The target was cytokinin riboside 5'-monophosphate phosphoribohydrolase from Candidatus Kaiserbacteria.

Target sequence: MTTDLFANDKDIDQSWRVFTILAEFVQGFDMLRRYGSAVTFMGSARTLPSDPYHQAATELACMLAGEGVTIVTGGGEGIMGAANFGAYRAGGKSIGFNIKLPMEQKLNPYVTESKTFHYFFSRKVMLAYASEVYVFFPGGYGTFDELLEVLTLVQTRKIERVPIVLYSAEYWNPLVDVFKNVLAARGFINKEDLDLFVVRDTVESSFEYIADAINSRHKKRSRTENEVPTQQPS

Starting nanobody, numbered sequentially along its chain: QVQLVESGGGLVQPGGSLRLSCAASGFTLSGRQMNWYRQVPGQGLEWVTSILGKIFINYADSVKGRFTVSRDNPKSTVSLQMNSLKPEDTGVYYCMASQGGFFSEKHWGQGTQVTVSS

The two are predicted to dock like this:
């Protein structure tokens, strides 16, 4: 029980925590190997089911899952639960990468497979590697944290370039204005880095963008396969 | 154990048609990208088509309009309808199941021979 050794005990050498971290990565990547095309949904854990954003996340996830896409979230409530519910309605698969908190965080009931992390950074990495497309609904610090991590990883080419959708111009444009008018204008990012994401206001336009992106990625990836591994006619 | 078995290959005259089938066992097709590749004599492996769900379907330019891929998830089969066949379509056709994503695994069938000749 290596994770409990690190939790709240000052007697544990910080360097030994590396085993818990490694185990979380191994388990997370092992889980991801079992699923195919995936889209990660991020957003506020506080968004109520009556909220139009909750309804939009549910509908978009349902449409994607109906086409065989696995839905990935952080496993909590709000937007995360809406997306997992959308997958549930479609009879599809969904993953929750949950976090262990001092006050127990409840896994939403629509997740079909989950992994609970003790460390935020392990979970954050797993979410950043989970999917072919990332969709960000309005949210708080955790949503911004994951958005900025994915943007940085794509900008620095630490992960393959993946589509990033910001749902709601009303919510996201203030941040996009900071990217454009402060970061890019002052030379802290390139103007081309503003093309790493798109902003969308409807489920339909989001779905069309995501579908086109997935098809393009699949076609490109399929063209690079060069050999059948040792199966025929040996 | 995951297995893919192709069938339906054979000899056909130019302009003819064939329907290939790929039967899967040991896993469900739902949520998996299914692919057809072909090995042309004296050439490398060539991607033919991919399918995930109803709308994520892609074709190589060389077969677009002539070939149609489909899947029947309850029967665990993927089919490739090949129309207006040409001699350059001759080869061994392989079905491949992938999961997509960053660390996808790939499972290959044993192949079925398609020969287009007068």
């Amino acid at each position: 029980m290596t994770t409990d050794l690190f939790a709240n005990d000052k007697d544990i050498d910080q360097s030994w925590r590396v085993f818990t971290i490694l185990a979380e990565f191994v388990q997370g990547f092992d889980m991801l190997r079992r699923y195919g095309s995936a889209v990660t949904f991020m957003g506020s854990a506080r968004t109520l089911p009556s909220d139009p954003y909750h309804q939009a996340a549910t509908e978009l996830a349902c449409m994607l899952a109906g086409e065989g896409v696995t839905i990935v979230t952080g496993g909590g409530e709000g937007i995360m639960g809406a997306a997992n519910f959308g997958a549930y309605r479609a009879g599809g698969k969904s993953i929750g990468f949950n976090i262990k908190l001092p006050m127990e965080q409840k896994l939403n009931p629509y997740v079909t497979e989950s992994k609970t992390f003790h460390y935020f950074f392990s979970r954050k990495v797993m979410l950043a590697y989970a999917s072919e497309v990332y969709v960000f609904f309005p949210g708080g610090y955790g949503t911004f944290d994951e958005l900025l991590e994915v943007l940085t990883l794509v900008q620095t080419r630490k992960i393959e370039r993946v589509p990033i959708v910001l749902y709601s111009a009303e919510y996201w444009n203030p941040l996009v204005d900071v990217f454009k008018n402060v970061l890019a204008a002052r030379g802290f990012i390139n103007k081309e880095d503003l093309d790493l994401f798109v902003v969308r206001d409807t489920v339909e336009s989001s779905f069309e963008y995501i579908a086109d992106a997935i098809n393009s990625r699949h076609k490109k990836r399929s063209r690079t396969e060069n050999e059948v591994p040792t199966q025929q006619p040996s | 154990q995951v297995q893919l078995v192709e069938s339906g290959g054979g000899l056909v005259q130019p302009g003819g048609s064939l329907r290939l089938s790929c039967a899967a066992s040991g896993f469900t097709l739902s949520g998996r990208q299914m692919n057809w590749y072909r090995q042309v004599p004296g050439q490398g492996l060539e991607w033919v088509t991919s399918i995930l769900g109803k709308i994520f379907i892609n074709y190589a330019d060389s077969v677009k309009g002539r070939f149609t891929v489909s899947r029947d998830n309850p029967k665990s089969t993927v089919s490739l309808q090949m129309n207006s066949l040409k001699p350059e379509d001759t080869g061994v056709y392989y079905c491949m199941a992938s999961q997509g994503g960053f660390f996808s695994e790939k499972h290959w069938g044993q192949g079925t021979q398609v020969t287009v000749s007068s």

All structures and binding changes were predicted by a computational model, not measured.

## Round 1: K54→N and F56→N

In the binder's CDR2, K54 hydrogen-bonded through its backbone to target E67, and F56 lay against target E67, V69, A211, I214 and N215. With both changed to asparagine, the design came out behind in the prediction. No reliable pose emerged, so neither mutation could be singled out. The starting design remained the parent sequence.

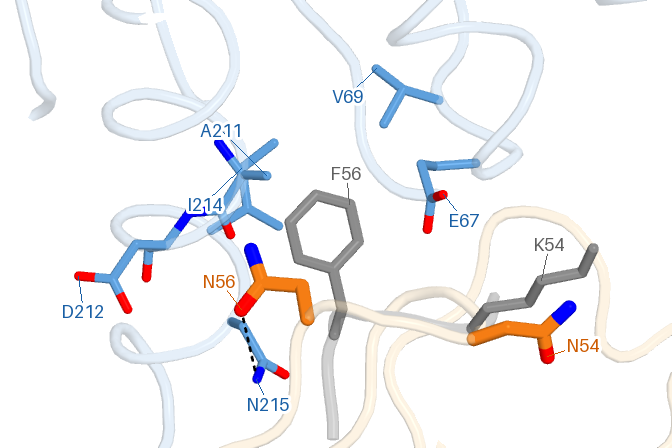
F56→N and K54→N near target E67, V69, A211, I214 and N215, with old side chains gray, new ones orange and target residues blue. Each close-up shows one of several predicted models, with close polar atoms joined by dashes; some don't hold up in repeat predictions, and the text doesn't count them.

## Round 2: G31→K and S50→F

G31 in CDR1 grazed target G36, S37 and G68, while S50 in CDR2 hydrogen-bonded to target S222. The modelled interface deteriorated, and the pair was dropped. The binder could not be placed with confidence; either larger side chain may have lacked room.

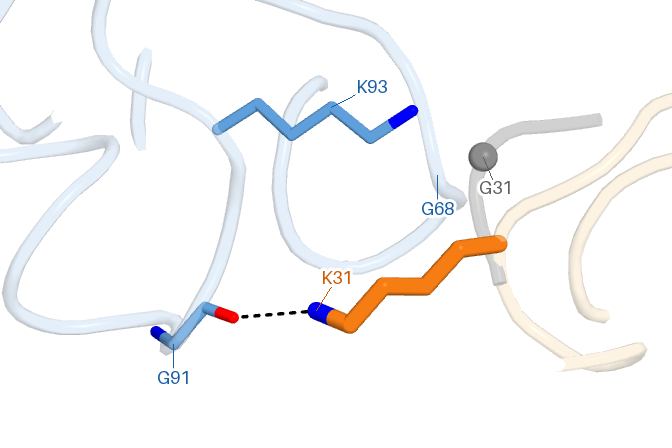
G31→K with target G68, G91 and K93.

## Round 3: Y59→A and G101→D

Both original residues made only glancing contact: Y59 in CDR2 with target K219, and G101 in CDR3 with target G36, E132 and R221. The prediction was about level, and the parent sequence stayed. D101 formed a salt bridge with R221 but also sat against the negatively charged E132, so attraction and repulsion may have cancelled.

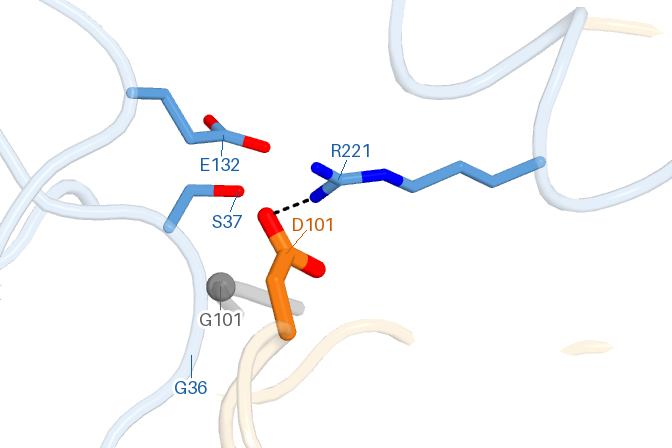
G101→D among target G36, S37, E132 and R221.

## Round 4: K54→Y and I57→T

These CDR2 mutations replaced K54, whose backbone bonded to target E67, and I57, which brushed target N215. The variant came out behind in the prediction and was discarded. It gave no dependable pose to explain why, though a second setback involving K54 cast suspicion on replacing that lysine.

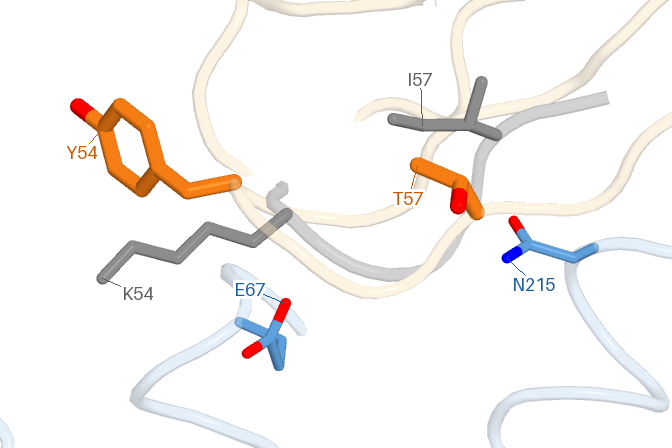
K54→Y and I57→T beside target E67 and N215.

## Round 5: Q33→R and K106→Y

Q33 in CDR1 hydrogen-bonded to target H218, and K106 in CDR3 formed a salt bridge with target E225. The modelled interface held about even, and neither mutation was kept.

In a shifted pose, R33 paired with target E132 and hydrogen-bonded to S37 and H218, while Y106 rested against H218. Losing the E225 salt bridge and the bond from binder Y37 to target S222 probably offset these gains.

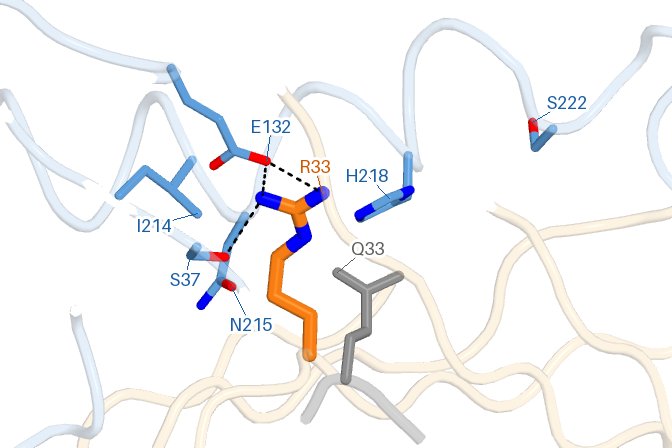
Q33→R with target S37, E132, I214 and H218.

## Round 6: I57→T and G101→N

Binder I57 lightly touched target N215, as G101 did target G36, E132 and R221. Replacing them left the prediction essentially unchanged, so the parent sequence stood. T57 and N101 likewise made only faint contacts. This apparent tolerance of T57 pointed to K54→Y as the likelier liability in round 4.

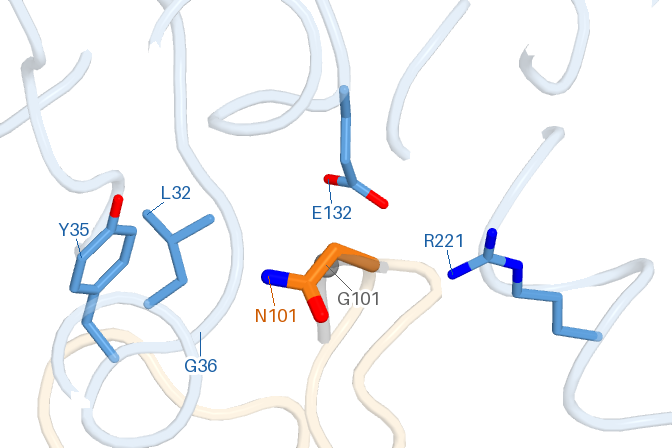
G101→N near target L32, Y35, G36, E132 and R221.

## Round 7: S50→R and G53→N

Within CDR2, S50 hydrogen-bonded to target S222 and G53 skimmed target E67. This pair fell behind in the prediction and was set aside. No trustworthy pose resulted. As in round 2, a bulky residue at position 50 may have crowded the interface, though losing glycine could also have strained the loop.

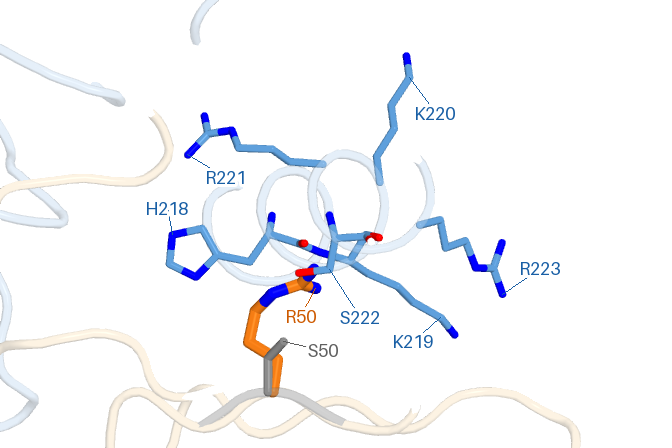
S50→R laid onto the parent sequence's pose, beside target H218 through R223.

## Round 8: G53→V and F56→L

Binder G53 lay at the edge of target E67, and F56 covered the largely nonpolar patch around target V69, A211 and I214. With valine and leucine in their places, the modelled interface deteriorated, and the parent sequence was retained. The pose was too uncertain to read. Since leucine preserved hydrophobic character, branched valine restricting the loop was a plausible but unproven cause.

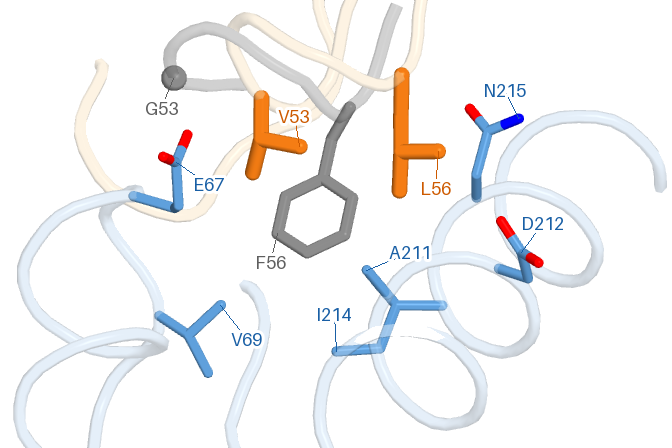
F56→L and G53→V with target E67, V69, A211 and I214.

## Round 9: S98→E and Q99→K

In CDR3, S98 had no consistent target contact, while Q99 hydrogen-bonded to the backbone of target R33, R34 and Y35. The variant came out far ahead in the prediction and became the parent sequence.

The binder shifted, with E98 lying against target R217 and forming a salt bridge with R221. K99 kept bonds to the R33 and Y35 backbone, whose carbonyl oxygens suit a positively charged donor. Binder Q33 left target H218 to bond with I214, N215 and R217. Better charge pairing and the new pose probably both helped, but the two mutations were never tested separately.

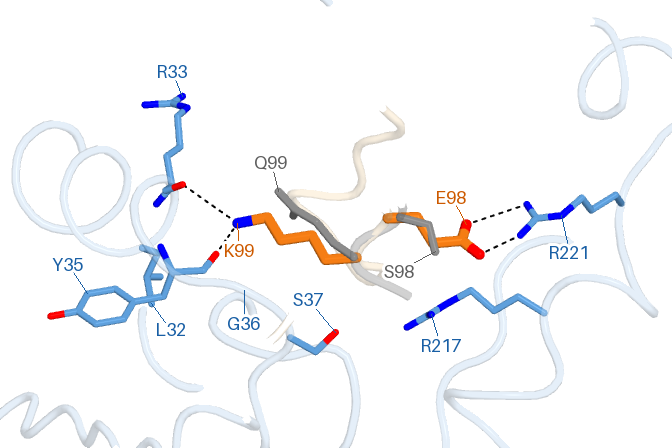
Q99→K and S98→E near target R33, Y35, R217 and R221, with the old binder laid onto the new pose.

## Round 10: Q33→E and I55→H

Binder Q33 now hydrogen-bonded to target I214, N215 and R217, while I55 in CDR2 touched target E67 and bonded to it through the backbone. The modelled interface deteriorated sharply, and the pair was rejected.

The pose moved, and H55 added a side-chain bond to E67, but E33 merely rested against target H218. Glutamate cannot donate hydrogen bonds to backbone carbonyls as glutamine does, which likely undid that network.

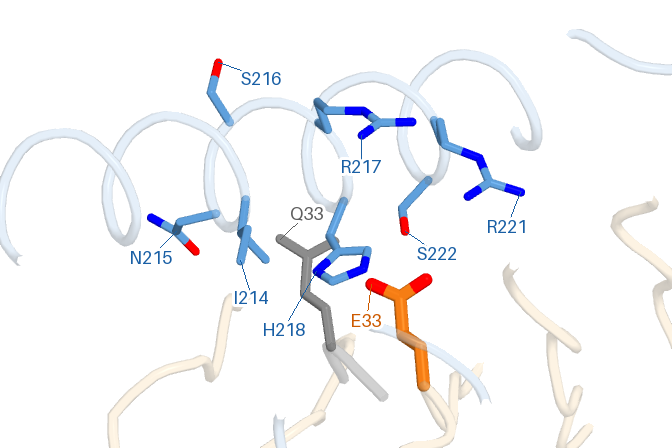
Q33→E with target I214, N215, R217 and H218.

## Round 11: I55→H and F56→A

Binder I55 sat against target E67, and F56, in the current pose, lay across target F207, E208, A211 and D212. This combination came out ahead in the prediction, and both mutations were carried forward.

H55 again hydrogen-bonded to E67 through its side chain. A56 gave up the ring's packing but touched target N215 and retained backbone bonds to E67 and N215. The added polar bond may have outweighed the lost packing. The result also implicated Q33→E in the previous setback.

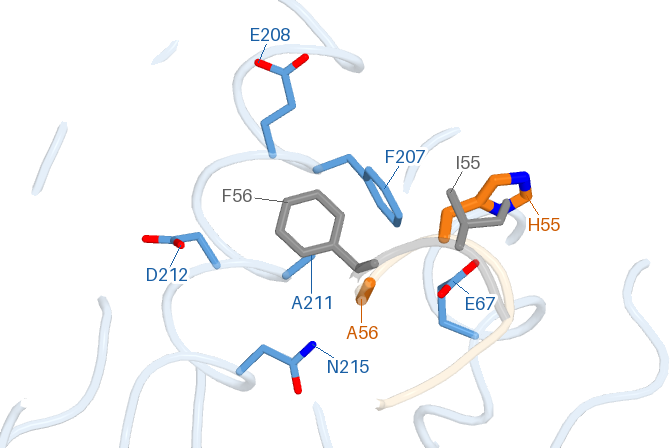
F56→A and I55→H beside target E67, F207, A211 and N215.

## Round 12: Q33→M and G101→H

Binder Q33 still bonded to target I214, N215 and R217, and G101 grazed target S131, E132 and E160. The prediction put this variant far behind, leaving the parent sequence in place.

M33 touched N215 and R217 without hydrogen bonds, and H101 pressed against target S131, E132 and V162. Binder N58 also lost its bond to N215. Removing the glutamine amide was a likely cost, although the added bulk at 101 may have contributed.

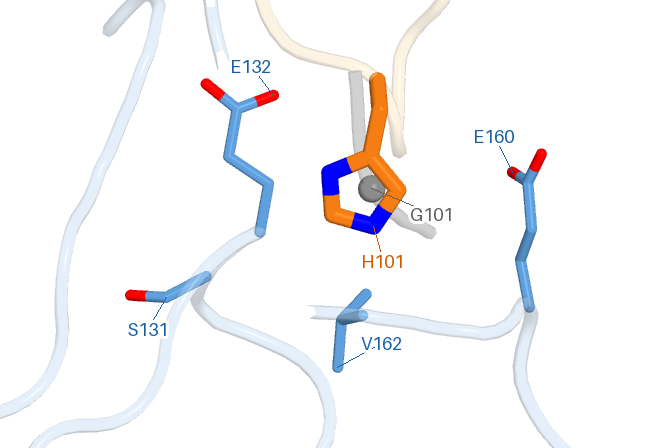
G101→H among target S131, E132, E160 and V162.

## Round 13: A56→I and S104→I

Binder A56 touched target N215 and made backbone bonds to it and E67; S104 in CDR3 had no stable partner. The modelled interface improved, and both mutations entered the parent sequence.

I56 nestled against target E67, F207, A211 and I214, whereas I104 only brushed target E160. Binder F102 gained contact with target F29, though Q33 lost its bonds to N215. Refilling the nonpolar patch from position 56 seemed the likelier explanation, but no variant isolated it.

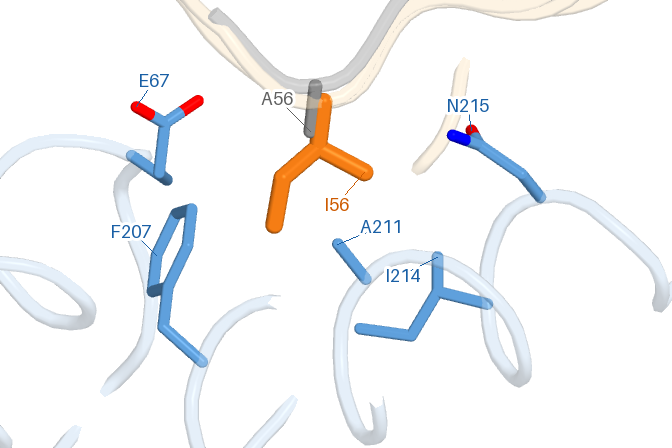
A56→I with target E67, F207, A211, I214 and N215.

## Round 14: N58→D and F102→L

N58 in CDR2 hydrogen-bonded to the backbone of target N215, and F102 in CDR3 lay against target F29 and Y129. A large deterioration of the modelled interface followed, and neither mutation was adopted.

D58 still touched N215 but lacked a donor for the bond, and binder Q33 lost its bonds to target I214 and R217. L102 reached both aromatic partners, perhaps less snugly than a ring. Either change could have been responsible.

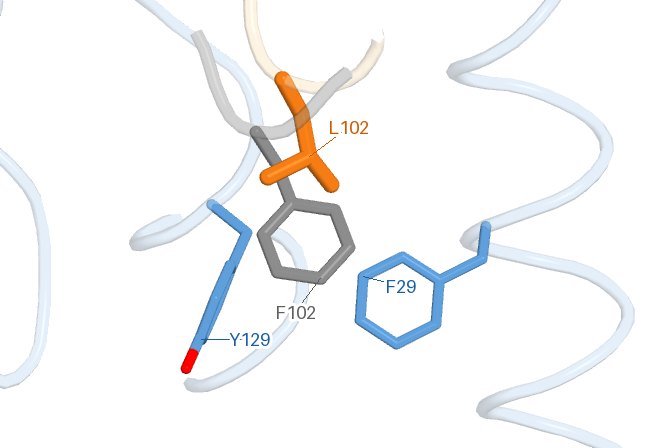
F102→L beside target F29 and Y129.

## Round 15: T28→E and G101→H

T28 in CDR1 made no lasting target contact, while binder G101 skimmed target S131, E132 and E160. The design came out behind in the prediction and was not kept.

E28 formed a salt bridge with target K93, and H101 leaned on target A130 and S131. However, the pose shifted, breaking bonds from binder G31 to target S37 and from binder K99 to target L32 and Y35. Histidine, present at 101 in two setbacks, may have been too bulky there.

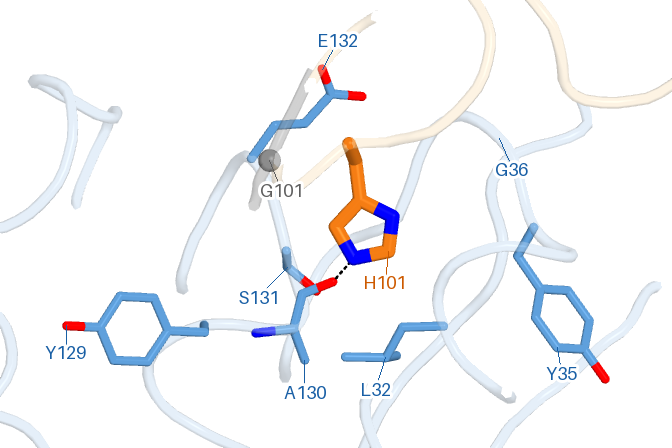
G101→H near target L32, Y35, A130, S131 and E132.

## What the predictions favored

The best design came from round 13 and finished far ahead of the start in the prediction, with a confidently modelled interface. It carried I55→H, F56→I, S98→E, Q99→K and S104→I.

Final sequence: QVQLVESGGGLVQPGGSLRLSCAASGFTLSGRQMNWYRQVPGQGLEWVTSILGKHIINYADSVKGRFTVSRDNPKSTVSLQMNSLKPEDTGVYYCMAEKGGFFIEKHWGQGTQVTVSS

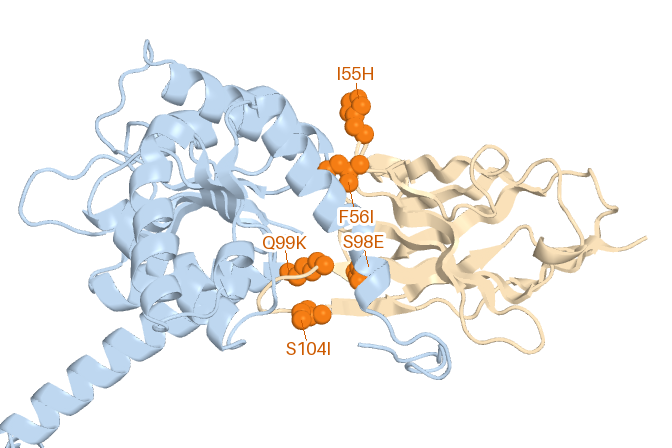
The final complex, with the target pale blue, the binder pale orange and side chains that differ from the start as orange spheres.

The predictions favored a CDR2 that held target E67 through the backbone of positions 54 to 56, with histidine at 55 adding a side-chain bond. A hydrophobic residue at 56 suited target F207, A211 and I214, and it did not need to be aromatic. Amides at binder 33 and 58 supplied donors to the backbone of target I214 and N215.

In CDR3, the favored arrangement had K99 bonding to the backbone of target L32 and Y35, aromatic F102 against target F29 and Y129, and F103 against target F29 and R33. E98 and K99 were favored as a pair, although E98's salt bridge was not among the final design's steady contacts.

The predictions argued against glutamate or methionine at 33, histidine at 101, and N58→D combined with F102→L. In the starting pose, they also disfavored variants that enlarged S50 or G53 or replaced K54. All of these cautions rested on paired mutations, so blame on any single position remained an inference.